# Fitting a minibinder to a bacterial phytanoyl-CoA dioxygenase

The surface this binder covers on a bacterial phytanoyl-CoA dioxygenase is a patchwork of strands, histidine-bearing loops and a helix near the enzyme's C-terminus. Aromatic side chains alternate with charged ones across it. Our 65-residue minibinder meets it with three helices and their adjoining loops.

Target sequence: MVTLNNQNLQTSFDRDGYISISPLFSVEKVEEIKNELIRYIKEVAPNVPDHHIFYENKDDKTSIKQLQQMFTYDDYFKELIEKSPIREVAEIVLREKAEPKNLQFFNKPPGIGKPTPPHQDGYYFMLKKHNAVTCWLALEKVDEENGCIHYVKGSHKSEYRPHGRSNVLGFSQGITDFGNEEDKKNTVSFPGEPGTFLIHNAKTIHWAEGNKSQTRTRKALGFIYYGESAEINQEAHDAYQEKLRKEMKEKNLI

Starting binder: SVKELAKSFKNKDEVMSYMKELIYEYGDSDFAGEMMDLMVELAFAFDENGNSAKEELLIFAFSRL

The predicted pose of the binder on its target:
């Protein structure tokens, strides 16, 4: 059980929009989790519905890029998201019971692992209270070369940024106006050893570079929790629709 | 229309399978934004047909980003 000072965690999370806990798990526990992931891929994934597995190459079943909803298909990962220090930390910073919503595996292969563009999870969750958190657990050493996480400190205190596609060819989906001086000034990176544990608020801006290492993978687990009181916000949907209408009008004027 | 498209699916698993094909086709393309918009609208339209799946579909659609 984690015995951290709850007040200190809450204060840090409220101020910054994220926290880092090192260690949350022993080295032995992180190795156990890695071995269970290997088992899941070999023994469970072949029977998982196809829409919850993404491949780098659709014709190569060994080319797994993402696994989703792992806790619904496997008792070990169910225990991990439901009955571990991860959920306890989530409940501390949410200040209510936390409901598991997704357990994902993210794989960035050597040399070709793509960037995760700057974004805010809550832009798409559309919750009235924005009461969701995402936990991230590094299964391997992470650094700037292989795609460690970056956060914009305090970004959860501002309104959601515009998300979409740049008008410039080749840019990926994400925050369309990212990169101003405040974004750069407040950016913090989180390199670390296997077992690096991060948790961020639904409104916190975050990203990772692509994996530029020619030899190292970047494997991580993601955990999404909603607060028990979470409700889908119809007004956020209406605002999203208004954004889409405005963008169509601007394109027509050009 | 997205509403008519939403009515063509029997369950949320079919919706997610369709979203996965959109992600493969458009996720790394110049149309990734339009893809995301379509998936979000589909989640809302499918839910409005009485299927009570909006939350799960939005989580699925976002998880690809």
């Amino acid at each position: 059980m984690v015995t951290l000072n709850n007040q200190n965690l809450q204060t840090s999370f409220d101020r910054d929009g994220y926290i880092s806990i090192s260690p949350l798990f022993s080295v032995e526990k992180v190795e156990e989790i890695k071995n269970e992931l290997i088992r899941y891929i070999k023994e469970v994934a072949p029977n998982v519905p196809d829409h919850h597995i993404f491949y780098e190459n659709k014709d190569d079943k060994t080319s797994i890029k993402q696994l989703q909803q792992m806790f619904t298909y496997d008792d070990y990962f169910k225990e991990l998201i439901e009955k571990s220090p991860i959920r306890e930390v989530a409940e501390i910073v949410l200040r209510e019971k936390a409901e598991p919503k997704n357990l994902q595996f993210f794989n960035k292969p050597p040399g070709i692992g793509k960037p995760t563009p700057p974004h805010q999870d809550g832009y798409y969750f559309m919750l009235k209270k924005h009461n969701a958190v995402t936990c991230w657990l590094a299964l391997e050493k992470v650094d700037e070369e292989n795609g460690c996480i970056h956060y914009v400190k305090g970004s959860h205190k501002s309104e959601y940024r515009p998300h979409g596609r740049s008008n410039v060819l080749g840019f990926s989906q994400g925050i369309t106006d990212f990169g101003n001086e405040e974004d750069k000034k407040n950016t913090v990176s989180f390199p670390g050893e296997p077992g690096t544990f991060l948790i961020h608020n639904a409104k916190t801006i975050h990203w990772a570079e692509g994996n530029k290492s020619q030899t190292r993978t970047r494997k991580a687990l993601g955990f999404i929790y909603y607060g028990e009181s979470a409700e889908i916000n119809q007004e956020a949907h209406d605002a999203y629709q208004e954004k889409l209408r405005k963008e169509m009008k601007e394109k027509n004027l050009i | 229309s997205v509403k008519e498209l939403a009515k063509s699916f029997k369950n949320k698993d079919e919706v997610m399978s369709y979203m996965k094909e959109l992600i493969y086709e458009y996720g790394d393309s110049d149309f990734a934004g339009e893809m995301m918009d379509l998936m979000v609208e589909l989640a809302f339209a499918f839910d409005e047909n009485g299927n009570s799946a909006k939350e799960e579909l939005l989580i699925f659609a976002f998880s690809r980003l």

All structures and binding outcomes here are computed, and none has been checked by experiment. Each variant is built on, and compared with, the working design, meaning the best one so far. Substituted residues belong to the binder, and the partners they contact belong to the target.

## Lys54Arg/Glu55Leu

Q: In helix 4, Lys54 touches the target's Ile232, while Glu55 lies against Tyr226 and forms a salt bridge with Lys101. What do arginine and leucine do here?

A: Predicted binding is reduced. Arg54 still touches Ile232, but Leu55 keeps only Tyr226. Losing the charge pair is a plausible cause, though the substitutions are not tested separately.

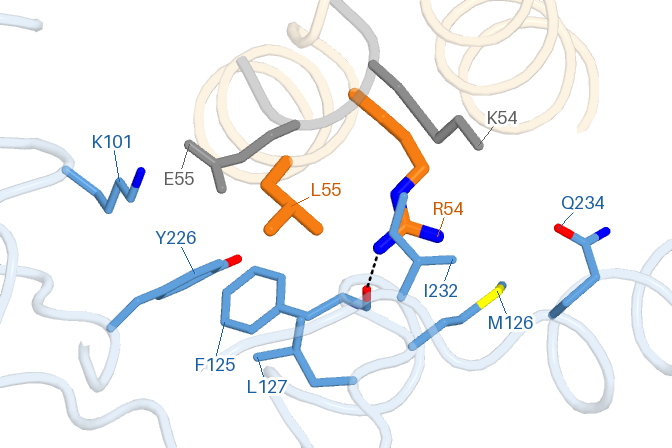
Lys54Arg/Glu55Leu near target Lys101, Tyr226 and Ile232, with old side chains gray, new ones orange and target residues blue. The close-ups each come from a single predicted structure, whose polar contacts are dashed; a bond that most other predictions lack is treated as absent in the text.

## Asp28Trp/Glu55Tyr

Q: Loop residue Asp28 pairs with the target's Lys114, as Glu55 does with Lys101. Can aromatic rings replace both acids?

A: The pair is computed to be strongly unfavorable. The binder has no reliable placement, so its contacts cannot be read. Removing the salt bridges, adding bulk, or both may be responsible.

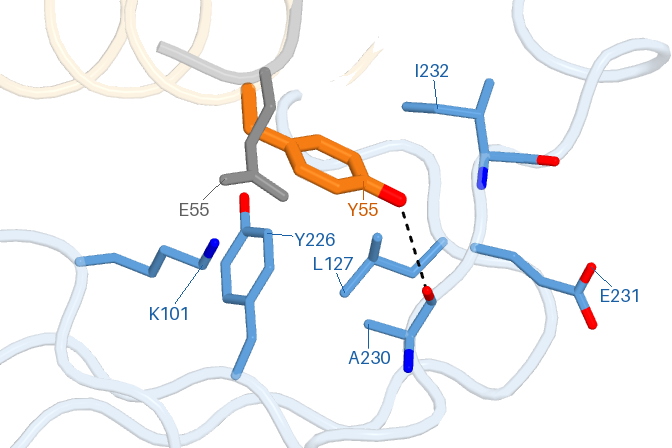
Glu55Tyr with target Lys101, Tyr226 and Ile232.

## Leu58Ala

Q: Leu58, in helix 4, only grazes the target's Tyr124, Phe125 and Ile232. What happens when it shrinks to alanine?

A: This variant is predicted to bind much worse. Ala58 makes no lasting contact, and the binder's Phe62 loses His119 and Asp121. Leucine may support the neighboring hydrophobic packing despite touching little itself.

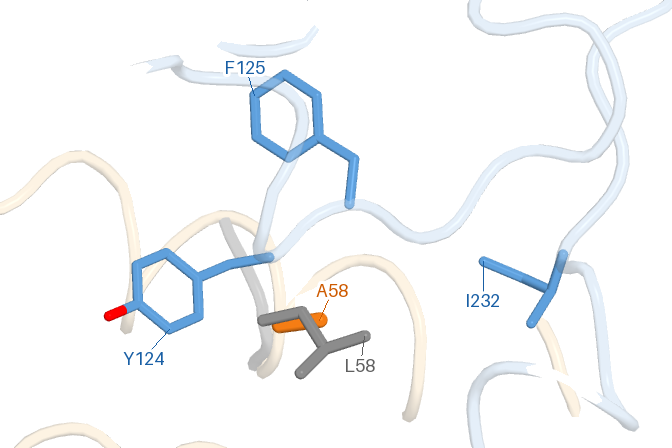
Leu58Ala with target Tyr124, Phe125 and Ile232.

## Asp13Gln/Phe62Trp

Q: Asp13 in helix 2 touches the target's His51, and Phe62 in helix 4 meets His119, Asp121, Tyr124 and Phe125. How do glutamine and tryptophan compare?

A: The combination is predicted to impair binding. Gln13 keeps His51. Trp62 trades Phe125 for His163 and hydrogen-bonds to Asp121. The contacts offer no clear explanation.

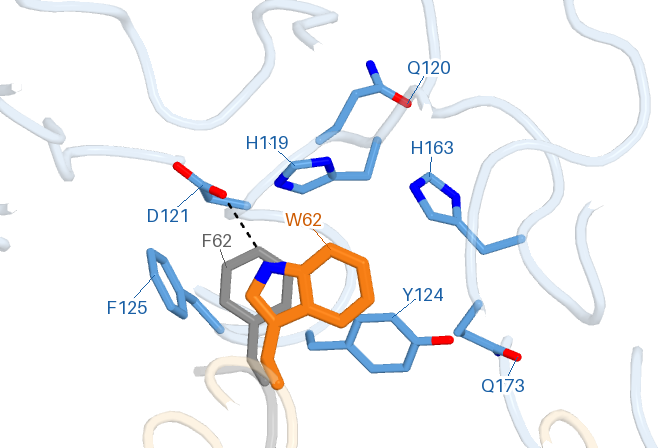
Phe62Trp with target His119, Asp121, Tyr124, Phe125 and His163.

## Gly33Ser

Q: Gly33, in helix 3, hydrogen-bonds through its backbone to the target's Gln173. What does adding a small polar side chain do?

A: Predicted binding is improved, and Gly33Ser enters the working design. Serine rests against Gly164 and Arg165 and hydrogen-bonds to the latter's backbone. The binder's Glu34 gains a salt bridge with Arg165, and its Ser29 backbone bonds to Ser172. Serine probably helps this whole stretch settle against the target's loop.

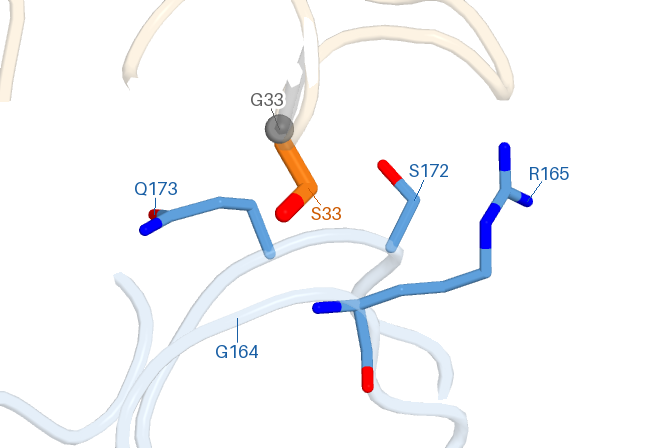
Gly33Ser with target Gly164, Arg165, Ser172 and Gln173.

## Asp28Trp

Q: Asp28 now only brushes the target's Lys114. How does tryptophan fare there on its own?

A: It is predicted to impair binding severely. The ring reaches the target's Phe54, Lys65 and Gln66, while the binder's Asp30 and Ser33 lose their hydrogen bonds to Arg165. Accommodating the bulk seems to pull the binder's loop out of position.

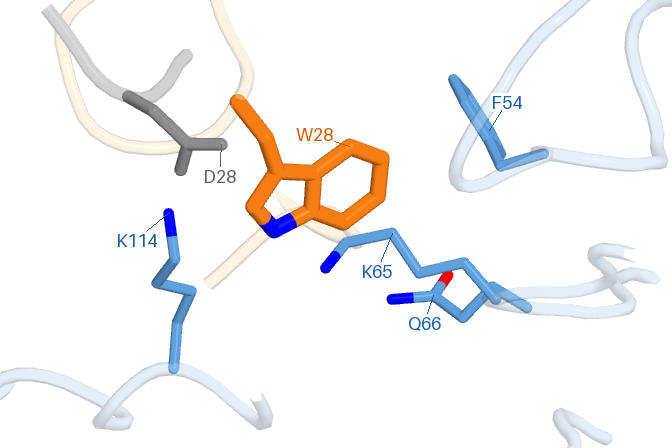
Asp28Trp with target Phe54, Lys65, Gln66 and Lys114.

## Asp37Leu/Val40Tyr

Q: In helix 3, Asp37 hydrogen-bonds to the target's Tyr240, touches Leu244 and sits near the like-charged Glu247. Val40 lies against Tyr124 and Tyr240. What about leucine and tyrosine?

A: Predicted binding is sharply reduced. The binder shifts, with Leu37 reaching Arg245 and Met248, and Tyr40 leaving Tyr124 for Met126 and His237. The backbone bonds from binder Ser29 to Ser172 and Asp30 to Arg165 disappear. The displacement likely outweighs any relief from charge repulsion.

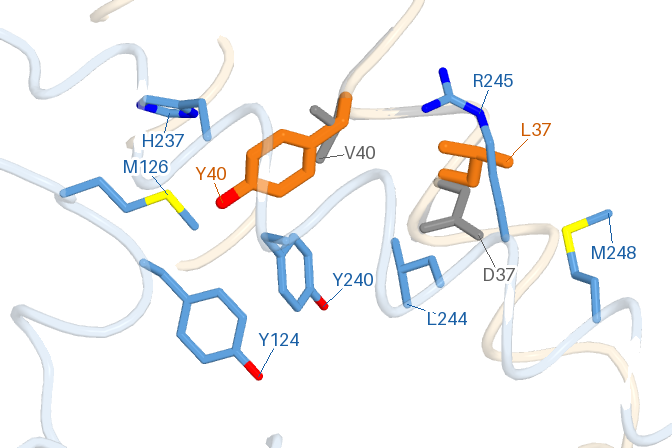
Asp37Leu/Val40Tyr near target Tyr124, Tyr240 and Leu244, with the old binder overlaid on the new pose.

## Leu65Phe

Q: Leu65, the binder's last residue, rests on the target's His119. Does an aromatic ring make a difference?

A: Predicted binding is essentially unchanged, and the working design keeps leucine. Phe65 stays by His119 and adds Gln173, apparently filling much the same role.

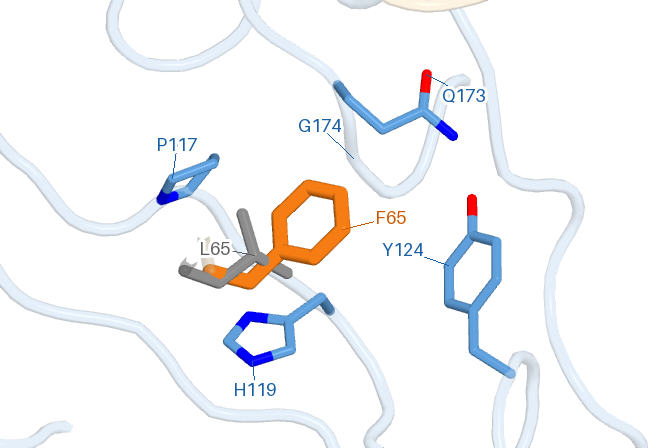
Leu65Phe with target His119 and Gln173.

## Leu65Glu

Q: What if that same leucine beside His119 becomes a negatively charged glutamate?

A: The substitution is computed to be favorable and is carried forward. Glu65 occupies a pocket lined by Phe106, Thr116, Trp136 and Ile149, forming salt bridges with Lys108 and Arg218 and a hydrogen bond to Trp136. Its backbone bonds to His206. Seating the chain's end in this pocket probably supplies the gain, with the basic residues accommodating the acid.

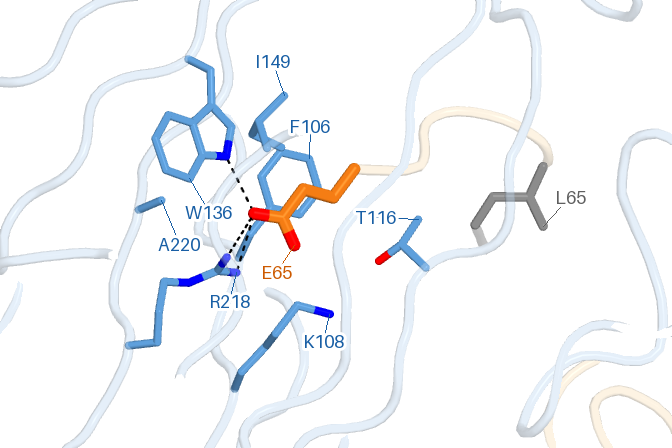
Leu65Glu near target Phe106, Lys108, Trp136 and Arg218, with the old binder overlaid on the new pose.

## Lys20Arg/Phe62Tyr

Q: Lys20, in helix 2, forms a salt bridge with the target's Asp50 and hydrogen-bonds to the backbones of Asp50 and Ile53. Phe62 now touches Tyr124. How do their close relatives arginine and tyrosine behave?

A: Together they are predicted to bind worse. Arg20 keeps the hydrogen bonds but loses the salt bridge, Tyr62 adds His119 and Asp121, and the binder's Phe60 loses a backbone bond to Gln68. Either substitution could be disturbing the fit.

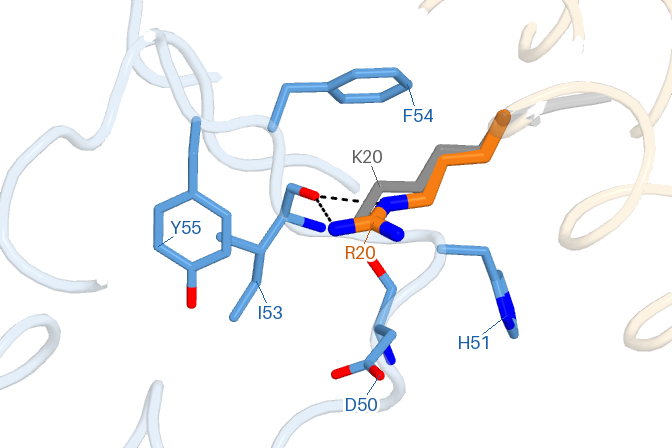
Lys20Arg with target Asp50, His51, Ile53 and Phe54.

## Ile23Met/Phe31Asn

Q: Ile23 in helix 2 leans on the target's Phe54, and loop residue Phe31 scarcely reaches Arg165. What follows from methionine and asparagine?

A: This pair is predicted to improve binding, and both join the working design. Each keeps its predecessor's partner. The binder's Arg64 gains a hydrogen bond to Gln173, while Ser33 loses its bond to Arg165. These modest changes do not explain the result, and neither substitution can claim the credit.

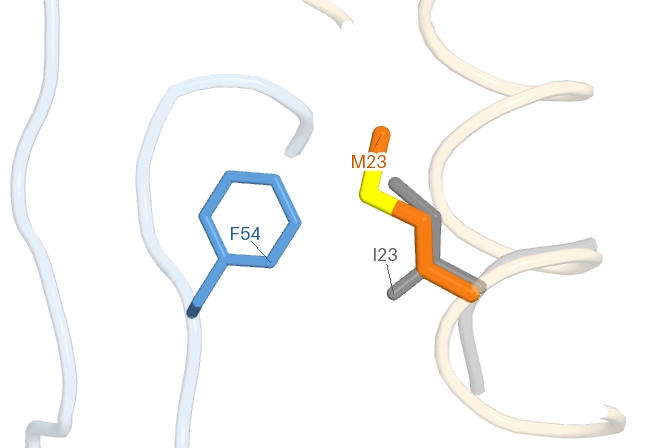
Ile23Met with target Phe54.

## Asp30His/Glu41Asp

Q: The backbone of loop residue Asp30 bonds to the target's Arg165. Glu41, in helix 3, lies against His237, Gln241 and Leu244, hydrogen-bonding to the first two. What do histidine and a shorter acid bring?

A: The variant is computed to be unfavorable. His30 loses the backbone bond, and Asp41 keeps its hydrogen bonds without the close packing. A looser fit at either site could account for it.

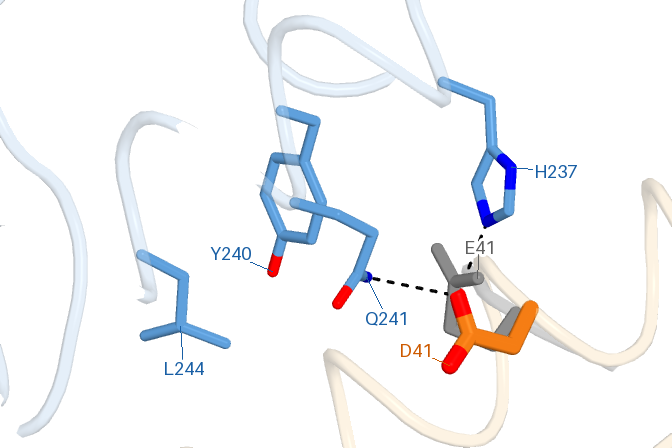
Glu41Asp with target His237, Gln241 and Leu244.

## Glu65Leu

Q: Glu65 sits against the target's Phe106 and Trp136, paired with Lys108 and Arg218. What happens if it returns to leucine?

A: Predicted binding is about the same, and glutamate stays. This time leucine remains in the pocket, touching Phe106, Thr134 and Trp136, with a backbone bond to Thr116. Occupying the pocket may therefore matter more than the salt bridges themselves.

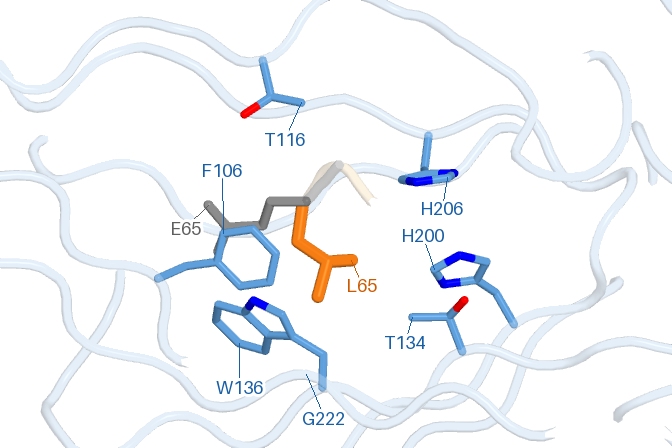
Glu65Leu with target Phe106, Thr116, Thr134 and Trp136.

## Glu41Tyr/Glu55Leu

Q: Glu41 bonds to the target's His237 and Gln241, and Glu55 pairs with Lys101. Can tyrosine and leucine stand in?

A: The design is predicted to bind far worse. Tyr41 moves toward Leu244 and Met248, while Leu55 touches Tyr226 and Ile232. Both acids' polar interactions are gone, and the new greasy contacts apparently cannot compensate.

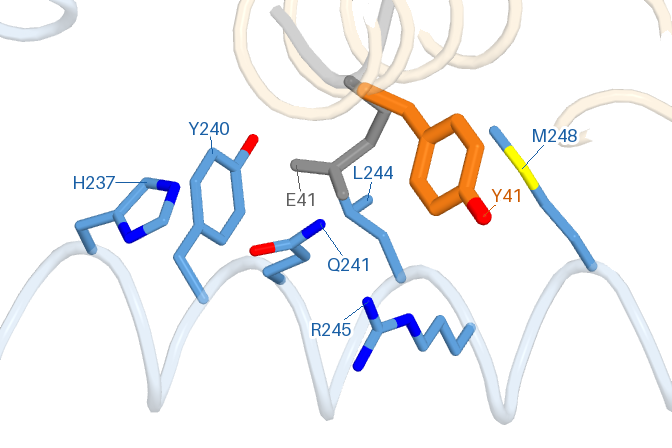
Glu41Tyr with target His237, Gln241, Leu244 and Met248.

## Met16Phe

Q: Met16, in helix 2, rests against the target's His51. How does phenylalanine do beside that ring?

A: Predicted binding is reduced. Phe16 still touches His51, and the binder's Ser33 regains its bond to Arg165, so the contacts leave the decline unexplained.

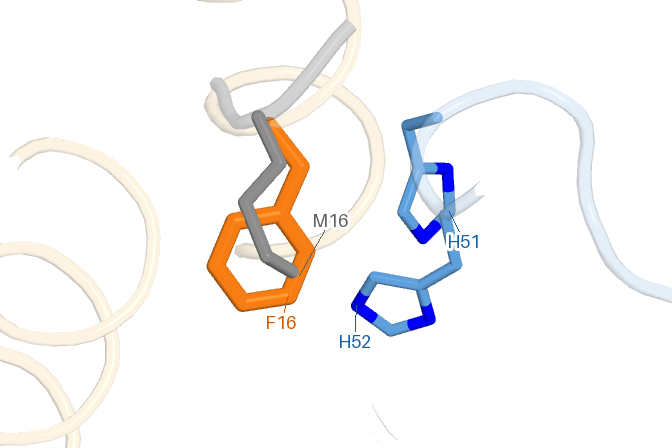
Met16Phe with target His51 and His52.

## Asp13Tyr

Q: Asp13 also touches the target's His51. What does tyrosine do one helical turn earlier?

A: It is computed to be unfavorable. Tyr13 keeps His51, but the distant backbone bonds from binder Ser29 to Ser172 and Asp30 to Arg165 are lost. The change may subtly alter how the binder sits.

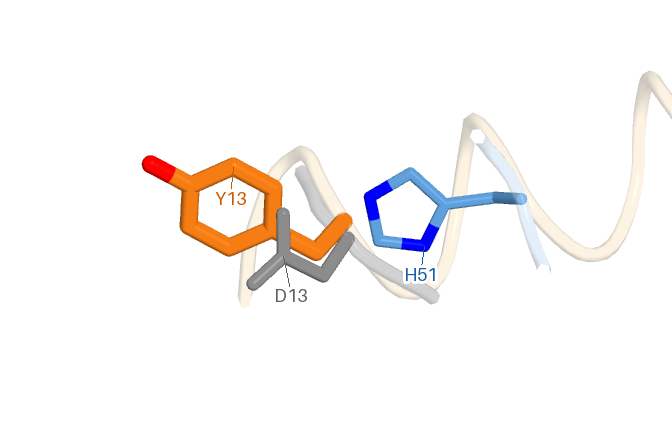
Asp13Tyr with target His51.

## Glu55Arg/Phe62Glu

Q: Glu55 pairs with the target's Lys101, and Phe62 lies against Tyr124. What comes of reversing the first one's charge and making the second acidic?

A: These substitutions are predicted to impair binding. Arg55 hydrogen-bonds to the Ala230 backbone but sits near positive Lys101. Glu62 bonds to His119 but sits near negative Asp121. Repulsion at either site may outweigh the new bonds.

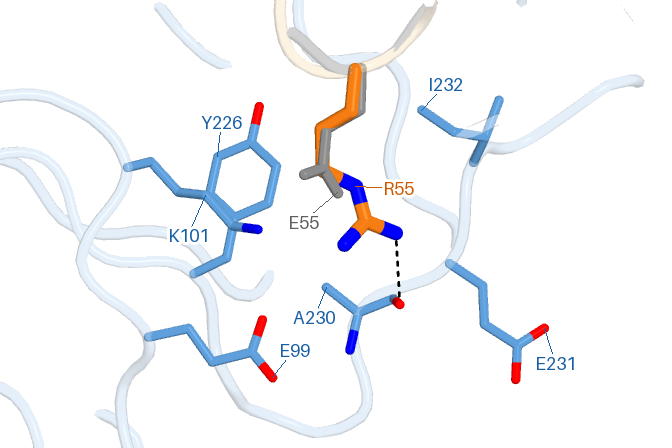
Glu55Arg with target Lys101, Tyr226 and Ala230.

## Phe44Lys

Q: Phe44, in helix 3, nestles among the target's Met126, Ile232 and His237. How does lysine compare?

A: The variant is predicted to bind worse. Lys44 forms a salt bridge with Asp238 but abandons the ring's partners, and the binder's Glu41 loses its bond to His237. An ion pair seems a poor exchange for covering this largely hydrophobic patch.

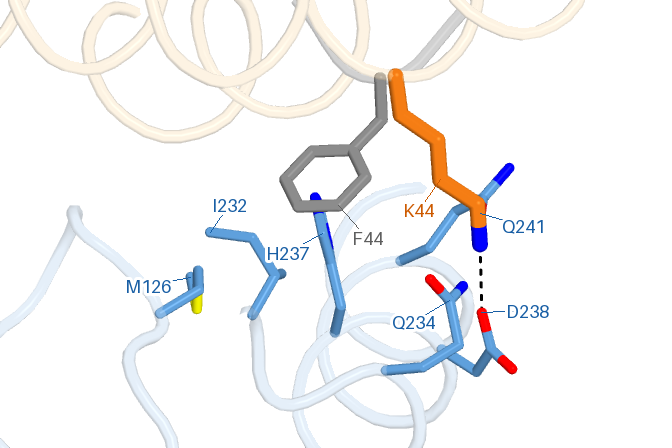
Phe44Lys with target Met126, Ile232, His237 and Asp238.

## The final design

The best design carries Ile23Met/Phe31Asn/Gly33Ser/Leu65Glu. It is predicted to bind much better than the starting binder, with a confidently modelled interface.

Final binder: SVKELAKSFKNKDEVMSYMKELMYEYGDSDNASEMMDLMVELAFAFDENGNSAKEELLIFAFSRE

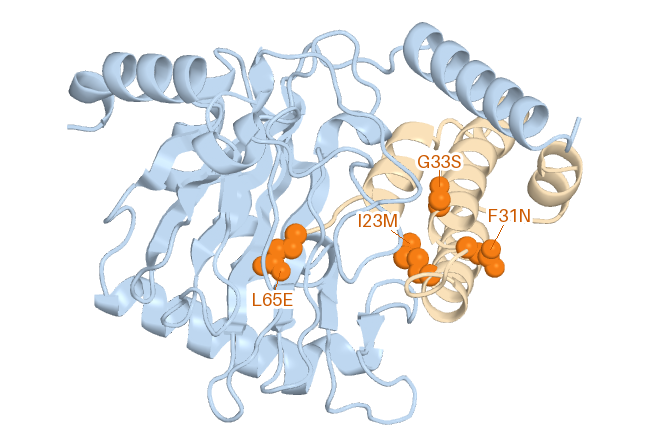
The final complex, with the target pale blue, the binder pale orange and side chains that differ from the start shown as orange spheres.

## What this target wants from a binder

The predictions favor a binder whose last residue occupies the target's Phe106/Trp136 pocket. Glutamate there pairs with Lys108 and Arg218, though leucine does comparably once seated. They also favor serine at binder position 33, with Ser29 and Asp30 holding the target's Ser172 and Arg165 through backbone bonds.

Hydrophobic support comes from the binder's Phe44 and Leu58, with Val40, Ile59, Phe60 and Phe62 also covering the target. Polar partners include binder Lys20 for Asp50, Asp37 for Tyr240, Glu41 for His237 and Gln241, and Glu55 for Lys101, although these were only changed in pairs. Met23 and Asn31 are likewise favored only as a pair.

The predictions argue against aromatic bulk at binder positions 13, 16 and 28, shrinking Leu58, putting lysine at 44, and placing like charges beside the target's Lys101 and Asp121. New contacts are often computed to be a poor bargain when established ones are lost elsewhere.